User: The target is a DUF3850 domain-containing protein: MSKTHKLKIAPVHFIGVMNGTKTAEFRINDRNFQFGDILELCEFDRDEFTGWEVHARVSDVTDVAPYINRGYDEQECDFTQYVMLSIKPYRKIRP

The starting binder is a nanobody: EVQLLESGGGEVQPGGSLRLSCAASGFTFILFLMSWYRQAPGKQREWVSTIDDVGTTKYAESVKGRFTISRDNAKNTLYLQMSSLRAEDTAVYYCAAAGLRPSDGQLYGYWGQGTLVTVKP

Folding the sequences together gives this model.
Amino acid sequence: MSKTHKLKIAPVHFIGVMNGTKTAEFRINDRNFQFGDILELCEFDRDEFTGWEVHARVSDVTDVAPYINRGYDEQECDFTQYVMLSIKPYRKIRP
Amino acid sequence: EVQLLESGGGEVQPGGSLRLSCAASGFTFILFLMSWYRQAPGKQREWVSTIDDVGTTKYAESVKGRFTISRDNAKNTLYLQMSSLRAEDTAVYYCAAAGLRPSDGQLYGYWGQGTLVTVKP
Repeated sequence: MSKTHKLKIAPVHFIGVMNGTKTAEFRINDRNFQFGDILELCEFDRDEFTGWEVHARVSDVTDVAPYINRGYDEQECDFTQYVMLSIKPYRKIRP
Repeated sequence: EVQLLESGGGEVQPGGSLRLSCAASGFTFILFLMSWYRQAPGKQREWVSTIDDVGTTKYAESVKGRFTISRDNAKNTLYLQMSSLRAEDTAVYYCAAAGLRPSDGQLYGYWGQGTLVTVKP
């Protein structure tokens, strides 16, 4: 059964999701995000919710450790726990 | 040039407290997820805690209730307040940053050099 996750999102990312230009969310995978889960992305600005939300369905979960650019970093340890969530918005909530 | 410089490590008794700091430069700090990892001798580096760009905090189960992560975006500094320390917390603690760099939209990750925390048995 899919889960619903209520998440804070910064205004700069919220705008991109709302207008369709941002189709992915970079998150720590502390919640075991799965294909088919729902994200309730609640715009959060300077310690308060604006009242705007966008609801999106997770269409893919990608472990991003293989894709992180490290520049000149010589440490060979992976950045575990990070995922990129591919999302499809389906509902917008006004304040 | 990207730098993550940890400080605040040291020797402490069981039950004691330490505050770690990580001074960051060379990237857009407020857009990055900031994390602490740790590596005990002979073990793989493990995730400890993350604070995201809106201040949401997450913790490994082994440290919940004892460690508090925070960030000061005006000072480009990440913190880890450690309390109720145990022998098994002995490790090198690494500051880490991961995020999309605005100039090219690519995912970047950076490590600090680490600071040693020793909890005496």

How does it sit on the target?

Expert: All structures and binding effects here are computed, not measured, and may be mistaken. With each chain numbered sequentially, the binder's L33 in CDR1 and A98 and L107 in CDR3 cover a hydrophobic patch formed by target F26, V64, I68 and Y82. The CDR3 backbone hydrogen-bonds to target N69, while CDR2 reaches target K8, I28 and D30. Framework W111 lies against target Q75, C77 and F79. Each variant is compared with the template, the best design so far.

User: Binder T56 in CDR2 only grazes target K8. How does T56N affect recognition?

Expert: Predicted recognition suffers. The asparagine merely brushes target K8, R27 and I28. Binder K58 gains a hydrogen bond to the target's N29 backbone but loses its salt bridge to D30, possibly a poor trade.

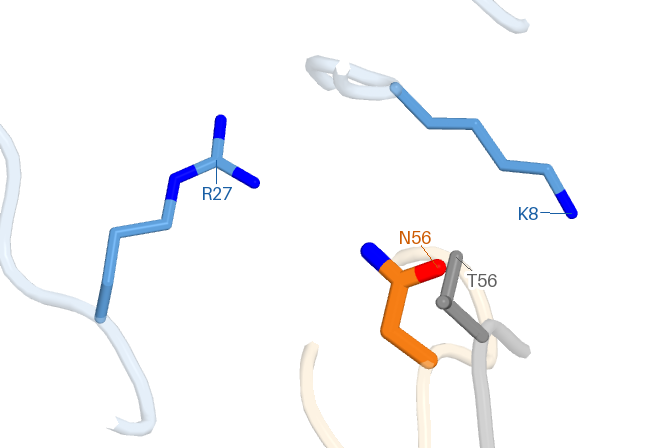
T56N, with the old side chain gray, the new one orange, and target K8 and R27 blue. Dashes in these pictures mark polar contacts in a single prediction; the text follows the consensus of the predictions, so the two can differ.

User: Binder T50 in CDR2 rests on target I28. Rate T50Y: helps, hurts, or neutral?

Expert: It hurts, by prediction. Tyrosine keeps that contact and hydrogen-bonds to target D30, but binder W47 leaves target I28 and binder K58 loses its salt bridge. The ring probably crowds its neighbours.

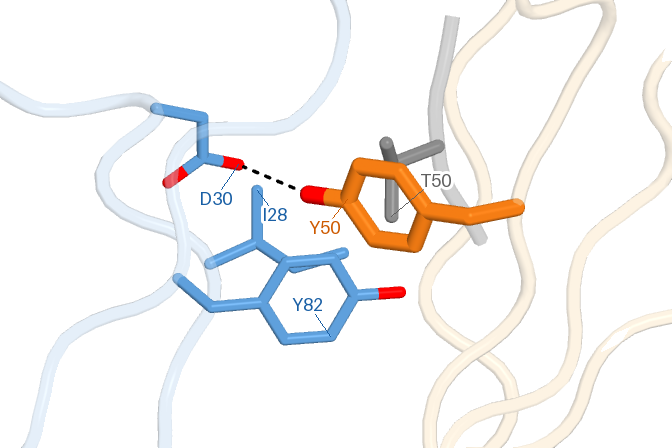
T50Y beside target I28, D30 and Y82.

User: Binder A98 touches target F26 and Y82. Does A98W make the binder less effective?

Expert: Yes, it is predicted to be less effective. No reliable pose emerges; tryptophan may be too large to fit beside those aromatic rings.

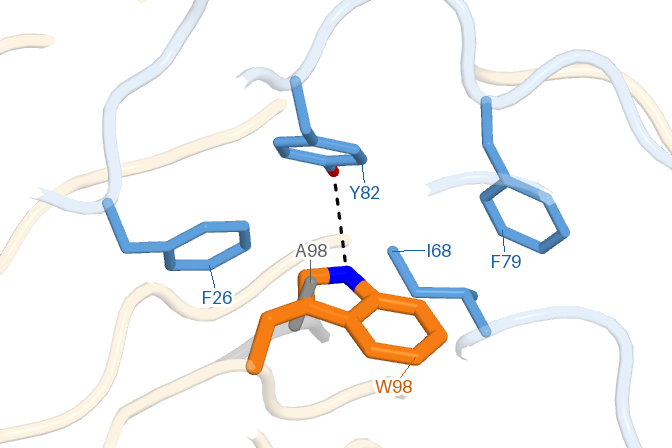
A98W among target F26, I68, F79 and Y82.

User: Binder T50 meets target I28, and G109 in CDR3 pairs backbones with target N69. Is T50R/G109R worse than the template?

Expert: Yes, its computed binding is far worse. The pose is uncertain, and this variant alone cannot divide the blame between the arginines.

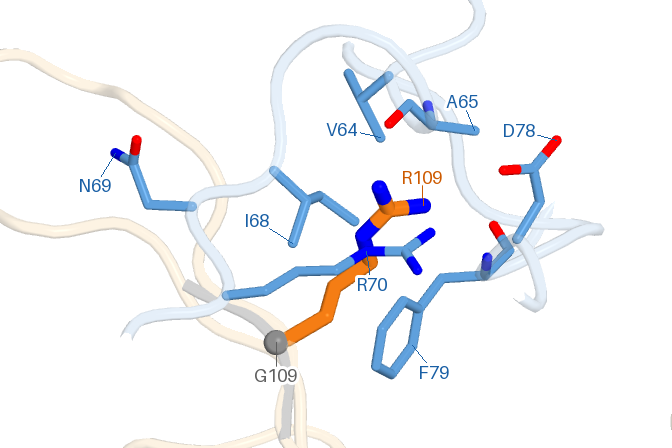
G109R near target I68, N69 and R70, with the variant laid onto the template's pose.

User: Binder Y108 in CDR3 lies against target N69. True or false: Y108Q costs some binding.

Expert: True, predicted binding falls. Glutamine finds no lasting contact, and binder L107 and G109 lose their backbone pairing with target N69. The ring may help hold the loop in register.

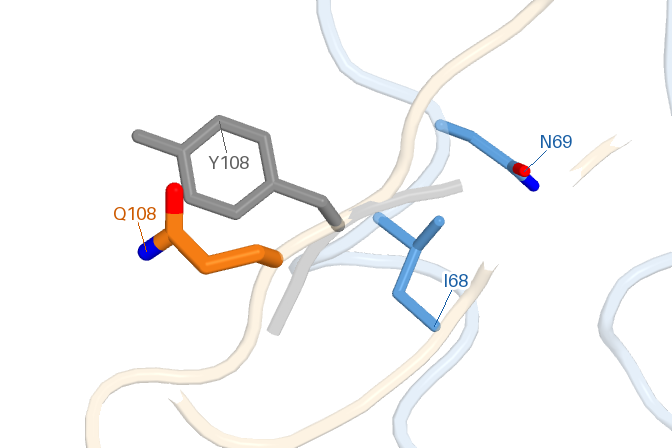
Y108Q beside target I68 and N69.

User: Explain what G109R does alone, replacing the binder glycine that pairs with target N69.

Expert: It greatly impairs modelled binding, even without T50R, and leaves no dependable pose. Such a close backbone approach probably leaves little room for a side chain.

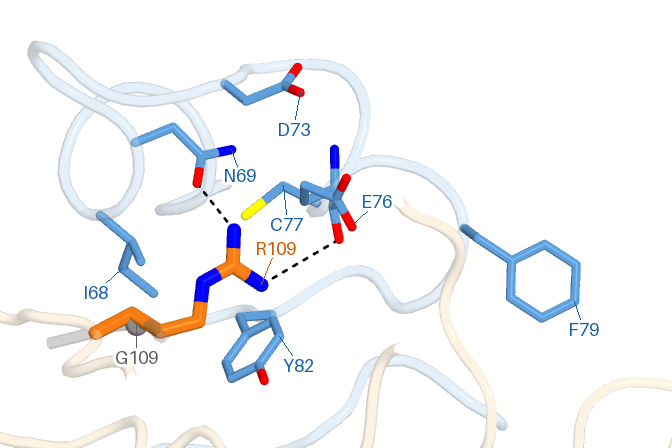
G109R near target I68, N69, D73 and F79.

User: Binder L33 touches target F26, R27 and Y82, while binder L107 touches target F26, V64 and I68 and bonds to N69. What does L33V/L107H do to recognition?

Expert: Recognition is expected to suffer badly. With no trustworthy pose, the cause is unclear. Shorter valine and more polar histidine could each cover the hydrophobic patch less well.

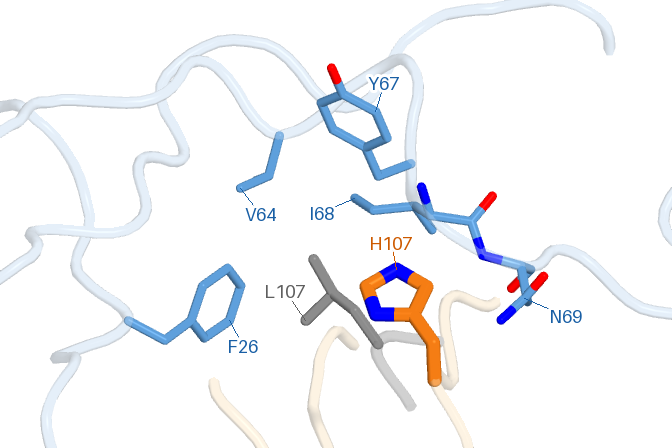
L107H near target F26, V64 and I68, with the variant laid onto the template's pose.

User: Binder I30 in CDR1 has no stable contact. Binder K58 in CDR2 touches target I28 and salt-bridges D30, close to R31. Does I30E/K58N help, hurt, or neither?

Expert: It helps predicted binding and becomes the template. Binder E30 makes no stable contact either, while N58 touches target I28 and hydrogen-bonds to D30. Removing a positive charge beside target R31 may relieve repulsion, though neither swap is isolated.

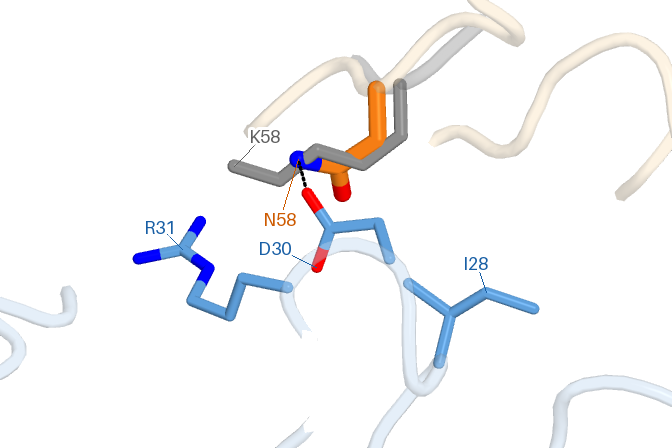
K58N beside target I28, D30 and R31.

User: Does Y108I, replacing the binder ring that rests on target N69, make binding less effective?

Expert: Yes, far less effective in the prediction. Isoleucine only skims target I68, and binder L107 loses its backbone pairing with target N69. As with glutamine, the loop seems to miss the ring's support; hydrophobicity alone is apparently insufficient.

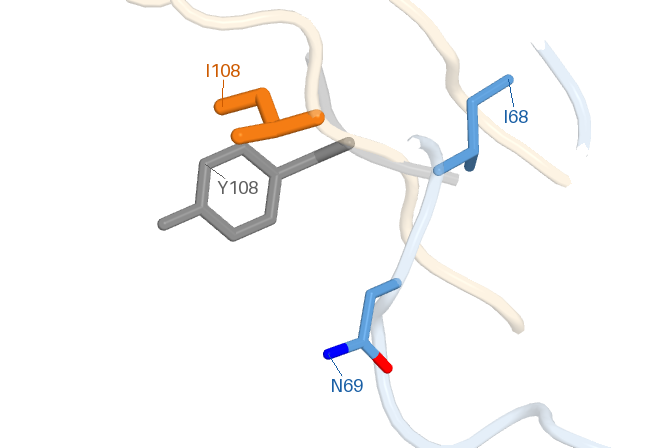
Y108I beside target I68 and N69.

User: Binder S35 in CDR1 hydrogen-bonds to target Y82. Does S35Y bind worse than the template?

Expert: Yes, it is modelled as far worse. The binder cannot be placed with confidence, perhaps because tyrosine overfills a serine-sized space.

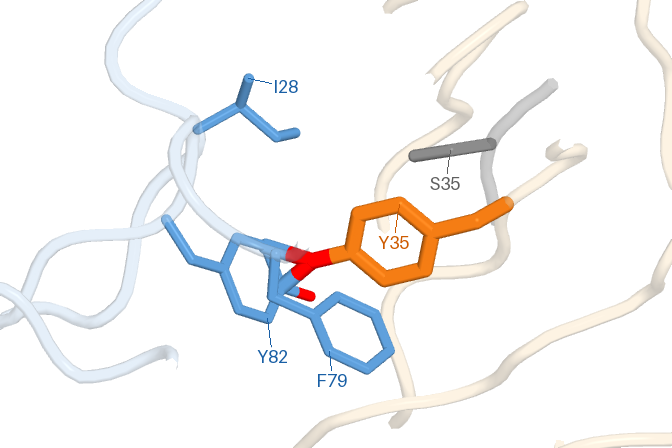
S35Y among target I28, F79 and Y82.

User: Binder L33 sits against target F26, R27 and Y82. True or false: L33I sacrifices binding.

Expert: True, some predicted binding is lost. Isoleucine touches the same residues, but binder Y37 and R45 lose hydrogen bonds to target T80 and Q75, respectively. Branching nearer the backbone may nudge the binder out of position.

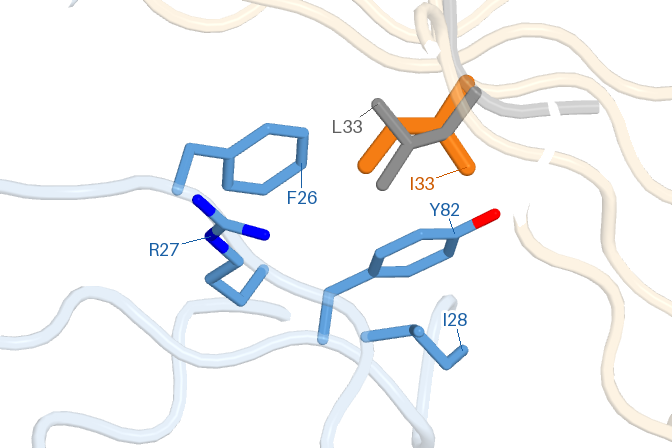
L33I among target F26, R27, I28 and Y82.

User: Binder N58 contacts target I28 and D30, and binder A98 contacts target F26 and Y82. Explain what N58K/A98L does.

Expert: It impairs computed binding. Lysine returns near target R31 without a salt bridge to D30. Leucine adds contacts with target I68 and F79, yet binder Y37 loses its bond to target T80. Repulsion, crowding or both could be responsible.

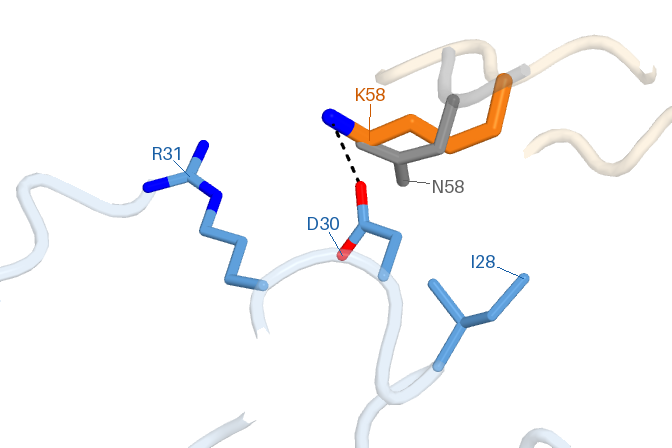
N58K beside target I28, D30 and R31.

User: Can you help me understand how S35V, which removes the binder hydroxyl bonded to target Y82, affects recognition?

Expert: Predicted recognition suffers greatly, with no reliable pose. Valine and tyrosine are both bulkier and less polar than serine, suggesting a tight spot suited to a small, polar residue.

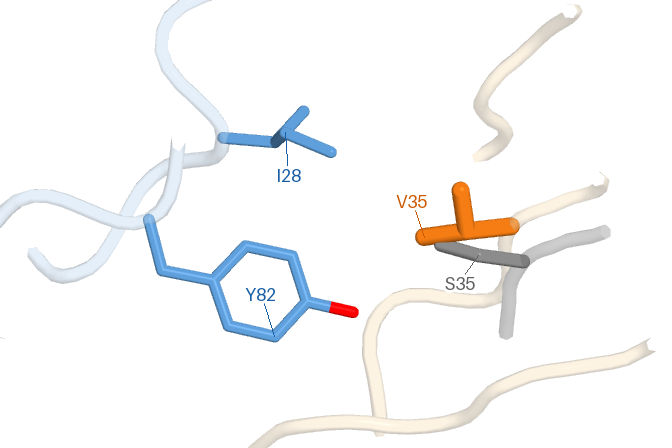
S35V beside target I28 and Y82.

User: Rate L33Q, which replaces the binder leucine on target F26, R27 and Y82: helps, hurts, or neutral?

Expert: It is predicted to help, and joins I30E/K58N in the template. Glutamine still lies against target F26 and Y82 and adds a hydrogen bond to the F26 backbone. Its amide likely satisfies a polar group that leucine and isoleucine cannot.

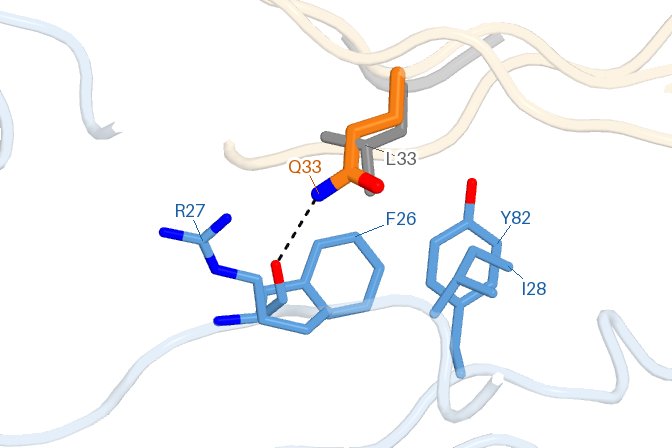
L33Q among target F26, R27, I28 and Y82.

User: Binder T56 still only grazes target K8. On this template, does T56N make the binder less effective?

Expert: No, it is predicted to be more effective, and the swap is kept. Asparagine now settles against target L7 and K8 and hydrogen-bonds to the K8 backbone. Binder Q33 gains a bond to the target's I28 backbone, although it and binder S35 lose their contacts with target Y82. The same swap hurt earlier, so the intervening changes probably let CDR2 sit differently.

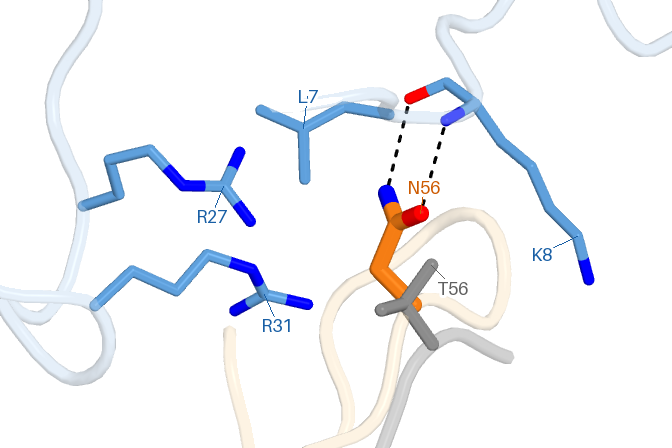
T56N near target L7, K8, R27 and R31.

User: Binder V54 in CDR2 nestles against target K8, I9, A10 and F44, and binder G109 pairs backbones with target N69 and G71. Is V54D/G109D worse than the template?

Expert: Yes, its expected binding is far worse, and its pose is unresolved. Burying a charge at binder position 54 or crowding the backbone at 109 could each be costly.

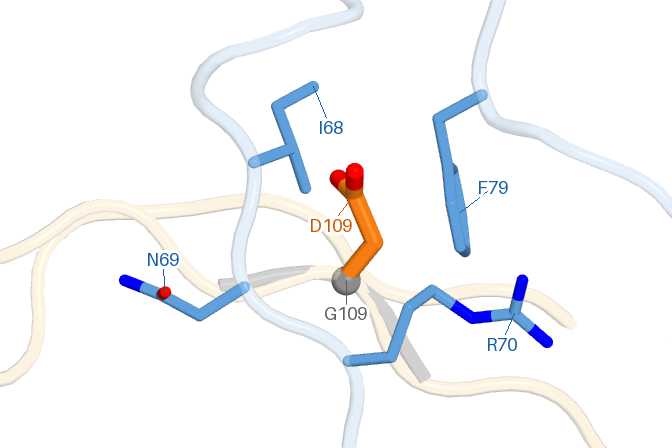
G109D near target I68, N69, R70 and F79, with the variant laid onto the template's pose.

User: Which design is best overall?

Expert: The one carrying I30E/L33Q/T56N/K58N, predicted to bind far better than the start, with a confidently modelled interface: EVQLLESGGGEVQPGGSLRLSCAASGFTFELFQMSWYRQAPGKQREWVSTIDDVGNTNYAESVKGRFTISRDNAKNTLYLQMSSLRAEDTAVYYCAAAGLRPSDGQLYGYWGQGTLVTVKP

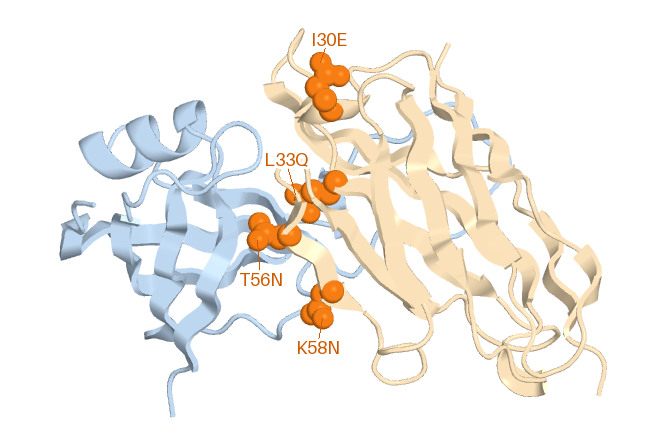
The final complex, with the target pale blue, the binder pale orange, and side chains that differ from the start as orange spheres.

User: What does this target want from a binder?

Expert: The predictions favor snug hydrophobic contacts surrounded by hydrogen bonds to the target's backbone. In CDR3, that means small A98 and hydrophobic L107 over target F26, aromatic Y108 on target N69, and G109 pairing with target N69 and G71. Binder V54 and W111 supply further nonpolar contact, though neither is varied alone.

They also favor neutral amides at binder positions 33, 56 and 58. Q33 bonds to the backbone of target F26 and I28, N56 to that of target K8, and N58 to that of target D30. N56 helps only on the template carrying the other retained swaps.

They disfavor extra bulk at binder positions 35, 50 and 98, losing the ring at 108, replacing the glycine at 109, and probably a positive charge near target R31.